Changing a minibinder against a ketosteroid isomerase-like protein

The target was a ketosteroid isomerase-like protein from Enterovirga.

Target sequence: MVTKSEVEALLRAAYAARQRGDLDEVMGFFGEGAHFSVSGSAAASPVPTVASGSAAICEVLRRLVSAFEFKEATIVSLVVDGAEAAVHWHVHVRSLATGEEAETDILDMLRIEDGRIVSLRQFADTALINRLLGR

Starting binder sequence: MTEKEALEELKKAVKKVRDLFLGYDANDPEHQKKEKELSKEHDEAMELVKKLREKLEEFKKEN

The two are predicted to dock like this:
């Protein structure tokens, strides 16, 4: 299995790819049957149910990348414990639909298996996301 | 096209992006069946927003 240091390096690379919006590179970090969600109620969350499998995750992430640009993104804290990881990051986000910008924090809870992300549960400010979409 | 007309079209395009974004459910079998169509609608709405925002920036440069 991968070491803690290897998991940290993998995650830093994945988040750099996410900041650039390089969807092909980002998808290379996900396992084939992975799960991705953004926590929140169905009325507020941009991913109100879990996206399961590479195709579904790719389309959700493609929409996120197409609608939101991360002008800056900094990992504030990265914790790895076995196959589990938590990434707290601070982002400067611009909505490409409205042109509105904001800074916010995101917490991702991840599970890593065989050097791939198999689960990513994201906690973000969904009220801010809705406002950035002009709601 | 006037600046006011571009602003109104931009409002409509932004609303369409918002509706498509929040209405998409990757786990809904009906959305999975229409994935290509829904993806195309999203991309077209975002492209229209981009073009309208660029046009509005040109109005600002002209003073």
């Amino acid at each position: 299995m991968v070491t803690k240091s290897e998991v940290e390096a993998l995650l830093r690379a994945a988040y750099a790819a996410r900041q650039r919006g390089d969807l092909d590179e980002v998808m290379g970090f996900f396992g084939e049957g992975a799960h991705f969600s953004v926590s929140g109620s169905a009325a507020a969350s941009p991913v109100p149910t879990v996206a399961s499998g590479s195709a579904a995750i790719c389309e959700v992430l493609r929409r996120l990348v197409s609608a939101f640009e991360f002008k800056e993104a900094t990992i504030v804290s990265l914790v790895v414990d076995g196959a589990e990881a938590a990434v707290h990051w601070h982002v400067h986000v611009r909505s490409l639909a409205t042109g509105e910008e904001a800074e916010t924090d995101i917490l991702d809870m991840l599970r890593i298996e065989d050097g791939r992300i198999v689960s990513l549960r994201q906690f973000a400010d969904t009220a801010l996301i809705n406002r950035l979409l002009g709601r | 096209m006037t600046e006011k007309e571009a602003l109104e079209e931009l409002k409509k395009a932004v609303k369409k992006v918002r509706d498509l974004f929040l209405g998409y459910d990757a786990n809904d079998p009906e959305h999975q069946k229409k994935e290509k169509e829904l993806s195309k609608e999203h991309d077209e709405a975002m492209e229209l927003v981009k073009k309208l925002r660029e046009k509005l920036e040109e109005f600002k440069k002209e003073n």

All structures and binding effects described here were computed, and none was measured.

The first mutant was R18Y+L22A, in the binder's first helix. Binder Arg18 had hydrogen-bonded to the backbone of target Leu133 and Gly134, while binder Leu22 lay against target Pro46, Leu133 and Arg135. When these changes were introduced, predicted binding weakened greatly. No reliable bound arrangement emerged, so the cause was uncertain, though losing a flexible hydrogen-bond donor and a hydrophobic contact together was a plausible one. The starting design remained the baseline.

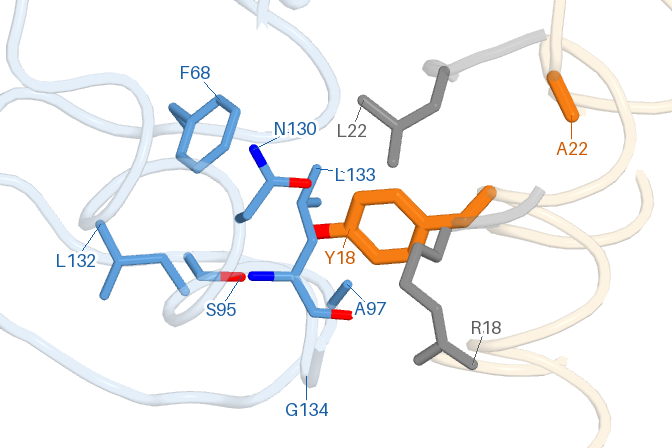
R18Y+L22A is laid onto the earlier pose near target Leu133 and Gly134, with old side chains gray, new ones orange and target residues blue. Dashes in these pictures mark polar contacts in a single prediction; the text goes by what most predictions agree on, which may be fewer bonds.

N27H changed the binder's loop, where Asn27 had touched target Val50 and hydrogen-bonded to its backbone. According to the model, the change decreased binding. The mutant could not be placed with confidence, but a histidine ring may have fitted poorly where a compact amide had met the target's strand.

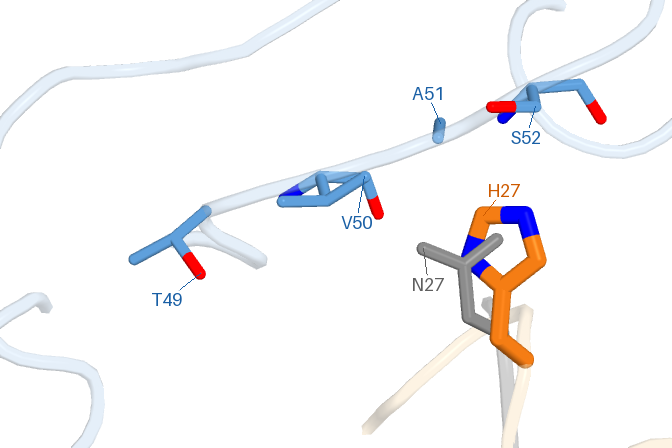
N27H is shown beside target Val50, Ala51 and Ser52.

R18K replaced the binder arginine that lay along target Leu133, Gly134 and Arg135. For this mutant, predicted affinity rose relative to the baseline. Lys18 still touched target Leu133 and Gly134 and hydrogen-bonded to the Gly134 backbone, but neither it nor binder Leu22 contacted target Arg135. Lysine may have supplied a flexible donor with less crowding of positive charges. This mutant became the baseline.

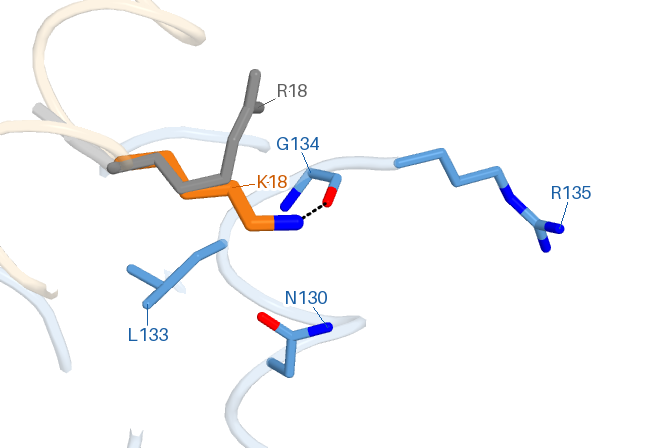
R18K is shown with target Asn130, Leu133, Gly134 and Arg135.

L22Y+V49I altered both binder helices. In the baseline, Leu22 rested against target Pro46, Val47 and Leu133, and Val49 against target Ala97. With these changes, the binder's modelled hold loosened. Ile49 kept the Ala97 contact, whereas Tyr22 met target Ser45 and Pro46 and hydrogen-bonded to Asn130, leaving Val47 and Leu133. The new bond perhaps failed to repay the lost hydrophobic packing, although neither change was tested alone.

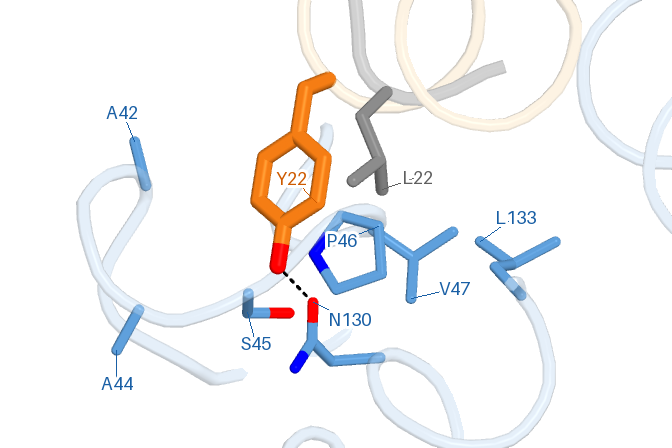
L22Y is shown among target Ser45, Pro46, Val47, Asn130 and Leu133.

Next came F21L+S39A. Binder Phe21 had sat among target Arg63, Leu64, Ala67, Phe68 and Leu133, and Ser39, in the binder's second helix, had hydrogen-bonded to target Glu59 and Arg62. The prediction classed this mutant as affinity-reducing. Leu21 retained most of those neighbors but no longer reached Ala67, and Ala39 only grazed the target. Either a less completely filled hydrophobic patch or the missing hydroxyl could have been responsible.

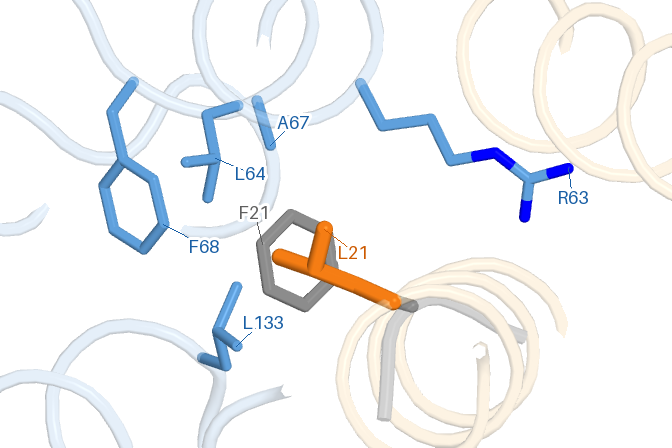
F21L is shown with target Arg63, Leu64, Ala67, Phe68 and Leu133.

S39I changed only the binder serine that bonded to target Glu59 and Arg62. Here the model expected binding to fall sharply. It gave no trustworthy complex to inspect. Isoleucine has no hydroxyl and branches close to the backbone, so it probably pressed nonpolar bulk against charged side chains that had accommodated a small polar partner.

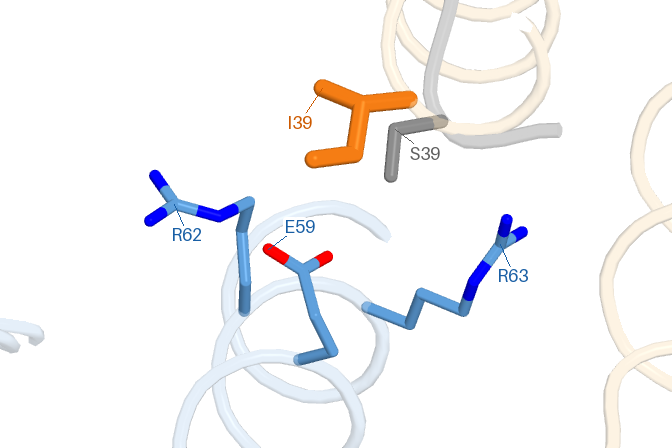
S39I is shown facing target Glu59, Arg62 and Arg63.

F21D+Y24I replaced two binder aromatics: Phe21, in the patch around target Leu64 and Phe68, and loop residue Tyr24, which leaned on target Glu59 and Arg63. Once both changes were made, predicted binding became far weaker, and the binder's position was unresolved. Burying a carboxylate among hydrophobic groups is generally costly, which made Asp21 a likely cause, but the loss of the tyrosine ring may also have mattered.

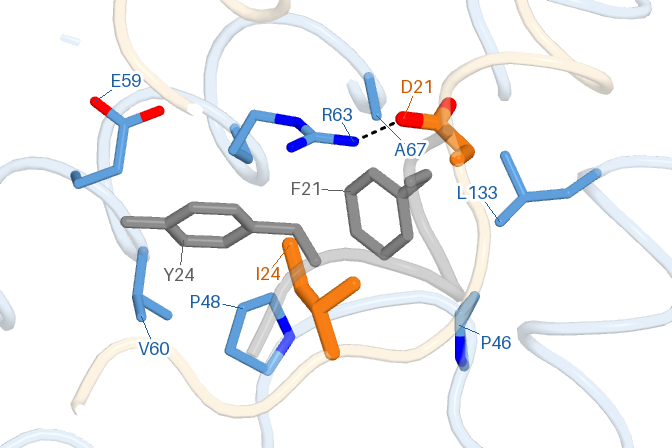
F21D+Y24I is shown near target Glu59, Arg63, Ala67 and Leu133.

L22V shortened the binder side chain that spanned target Pro46, Val47 and Leu133. In the model, this reduced binding. Val22 reached only Pro46. Elsewhere, target Arg63 exchanged its hydrogen bond to the backbone of binder Leu38 for one to that of binder Leu20. Hydrophobic character alone was apparently insufficient at position 22, where leucine's length seemed necessary to bridge the target's loop and helix.

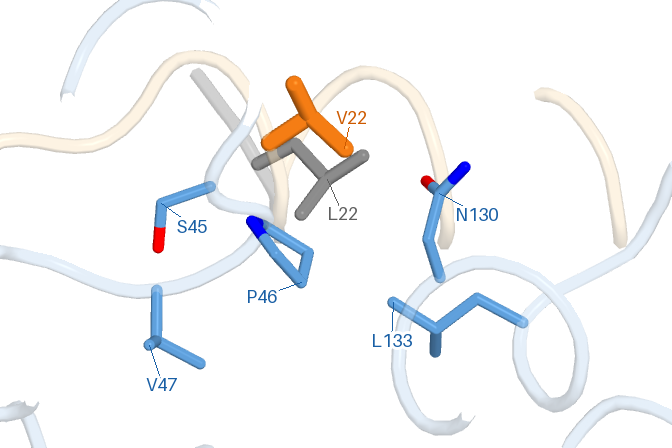
L22V is shown beside target Pro46, Val47 and Leu133.

L22R put arginine in place of the same binder leucine, against target Pro46, Val47 and Leu133. For this mutant, computed affinity fell far below the baseline. Its contacts could not be assigned reliably. Arginine had ample length, but its charged tip was presumably ill suited to this largely nonpolar surface.

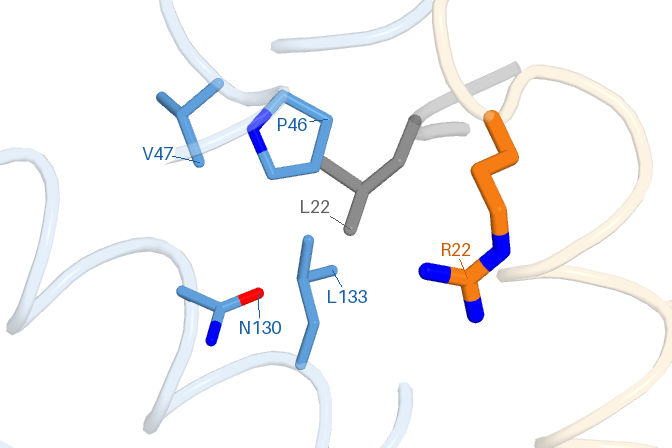
L22R is overlaid on the earlier pose near target Pro46, Val47, Asn130 and Leu133.

A26R+M46F changed binder Ala26, which touched target Ala51 from the loop, and binder Met46, which touched target Leu96 from the second helix. With this pair, the predicted hold loosened greatly, and no dependable structure of the complex resulted. A long arginine may have crowded the loop, or a rigid ring may have failed to fit where methionine could bend. The two effects could not be separated.

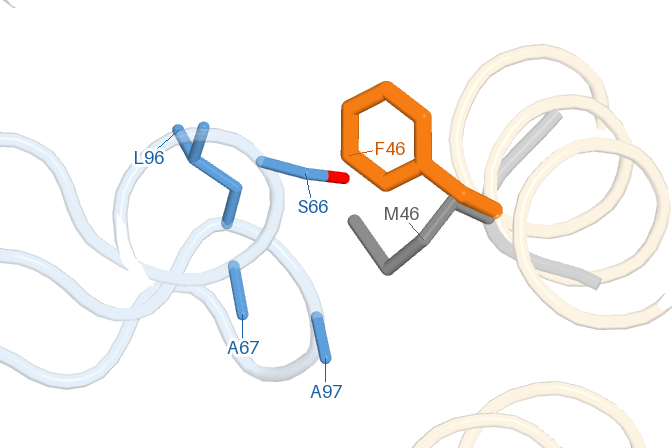
M46F is overlaid on the earlier pose near target Ser66, Ala67, Leu96 and Ala97.

Y24L exchanged only the binder tyrosine lying against target Glu59 and Arg63. The prediction classed it as strongly affinity-reducing. Although the bound arrangement was uncertain, this single change showed that position 24 mattered in its own right. A flat ring with a polar edge probably suited those long, charged side chains better than a branched aliphatic group did, consistent with the earlier mutant containing Ile24.

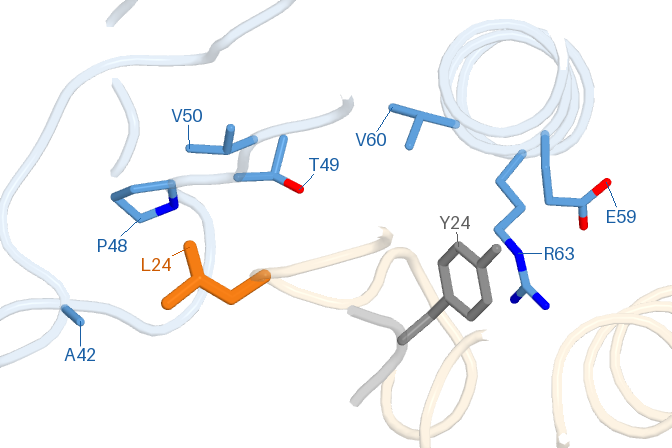
Y24L is laid onto the earlier pose beside target Glu59, Val60 and Arg63.

L38A+S39T altered neighbors in the binder's second helix. The Leu38 backbone had hydrogen-bonded to target Arg63, and Ser39 to target Glu59 and Arg62. The model expected binding to drop steeply and offered no convincing placement. Threonine keeps a hydroxyl but branches as isoleucine does, so the result hinted at limited room around position 39. A contribution from shortening Leu38 could not be excluded.

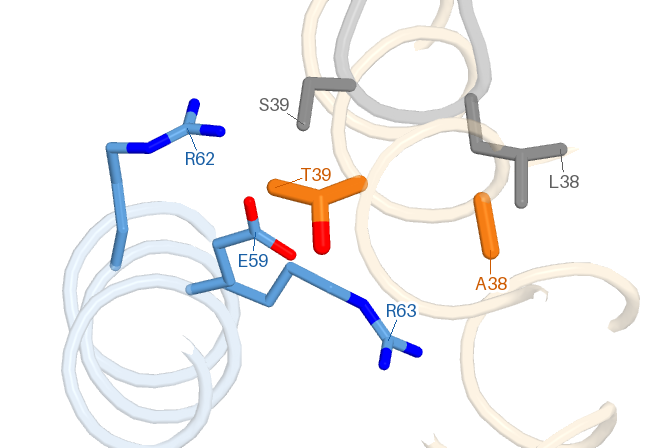
L38A+S39T is shown with target Glu59, Arg62 and Arg63.

V14Q+E35S changed binder Val14, which only brushed target Ala97, Thr98 and Leu133 from the first helix, and binder Glu35, which met the similarly charged target Glu59 from the second. When these changes were introduced, predicted binding weakened. Gln14 hydrogen-bonded to the backbone of target Ala97, and Ser35 scarcely reached Glu59. Both looked helpful locally, but binder Leu22 lost target Pro46 and Val47, and binder Asn27 lost its packing against target Val50. Those more distant losses may have outweighed the gains.

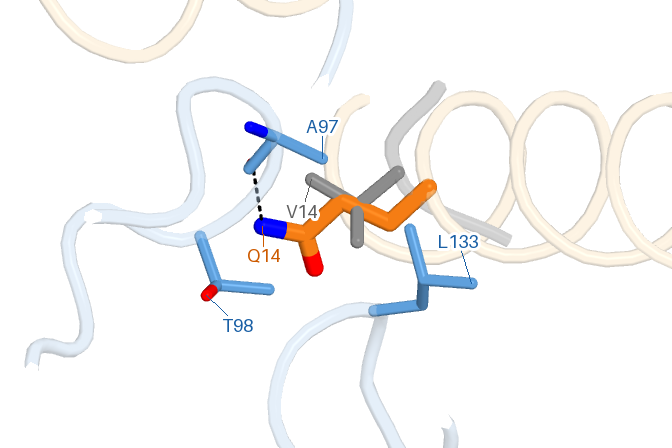
V14Q is shown near target Ala97, Thr98 and Leu133.

L10H replaced a leucine in the binder's first helix that had made no consistent contact with the target. According to the model, it greatly increased binding. His10 hydrogen-bonded to the backbone of target Ala97. Binder Ala26 also gained contact with target Ala56, binder Met46 with target Ala67, and binder Asn27 bonded to the backbone of target Ser52. Hydrogen bonds from binder Ser39 to target Arg62 and from binder Arg53 to target Thr98 were lost. Histidine probably added an anchor at a previously unused position and let the binder settle differently. The baseline now carried L10H+R18K.

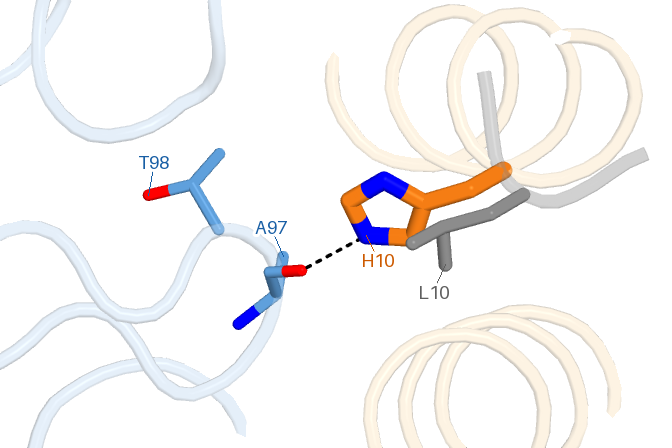
L10H is shown beside target Ala97 and Thr98.

N27D+H42F followed. Binder Asn27 had touched target Val50 and Ala51 and bonded to the Ser52 backbone, while binder His42 lay on target Arg63 and hydrogen-bonded to Ser66. For this mutant, predicted affinity rose above the baseline. Asp27 bonded to both the backbone and side chain of target Ser52, and Phe42 stayed against Arg63 without the Ser66 bond. Unlike the histidine tried earlier, aspartate kept asparagine's size, and its carboxylate may have gripped the strand better. The gain could also have come from Phe42. Both changes entered the baseline.

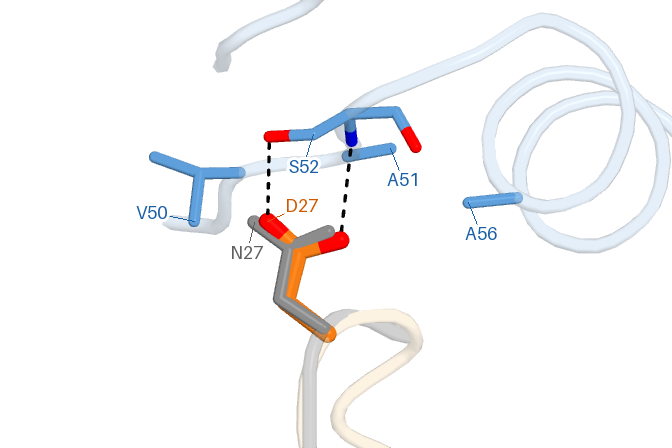
N27D is shown with target Val50, Ala51, Ser52 and Ala56.

E35N removed the charge from the binder glutamate lying against target Glu59. With this change, the modelled hold was about the same. Asn35 made only a glancing contact with Glu59, so any relief of repulsion may have been offset by lost packing, or the pair may have mattered little. The change was not kept.

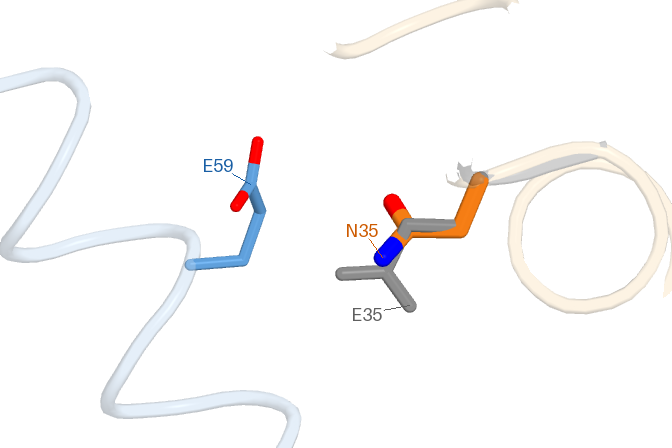
E35N is shown next to target Glu59.

The best design overall carried L10H+R18K+N27D+H42F. It was predicted to bind far better than the starting design, and its interface was modelled with confidence.

Final binder sequence: MTEKEALEEHKKAVKKVKDLFLGYDADDPEHQKKEKELSKEFDEAMELVKKLREKLEEFKKEN

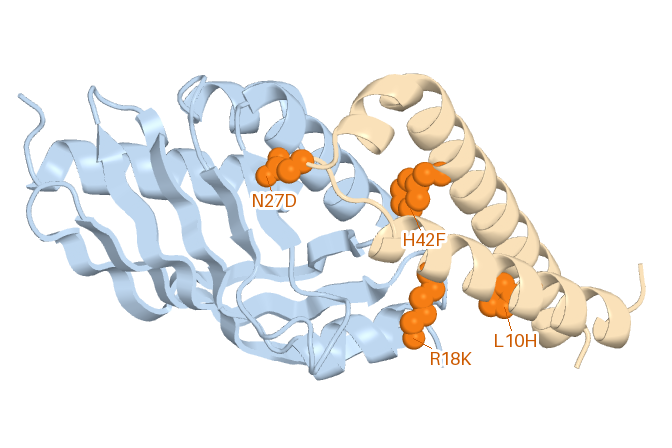
The whole final complex is shown with the target pale blue, the binder pale orange and the side chains that differ from the start as orange spheres.

Against this target, the predictions favored a hydrophobic center of binder Phe21, among target Leu64, Ala67, Phe68 and Leu133, and binder Leu22, bridging target Pro46, Val47 and Leu133. Beside it they favored the ring of binder Tyr24 against target Glu59 and Arg63, and a small, polar Ser39 facing target Glu59. Around this center, they preferred hydrogen-bond partners for the target's backbone: binder His10 for Ala97, binder Lys18 for Asn130 and Gly134, and binder Asp27 for Ser52, the last tested only together with Phe42. The final interface also retained a salt bridge from binder Asp43 to target Arg62 and the packing of binder Met46 and Val49 against target Leu96 and Ala97, although their separate contributions were untested.

The predictions disfavored shorter, aromatic or charged replacements at binder position 22, aliphatic ones at 24, histidine at 27 and branching at 39. Mutants that replaced Phe21, or enlarged positions 26 and 46 together, also fared poorly, though paired changes left the cause open. Removing the like charge at position 35 brought no predicted benefit, and mutants that gained a hydrogen bond while disturbing the packing of Leu22 were predicted to bind less well.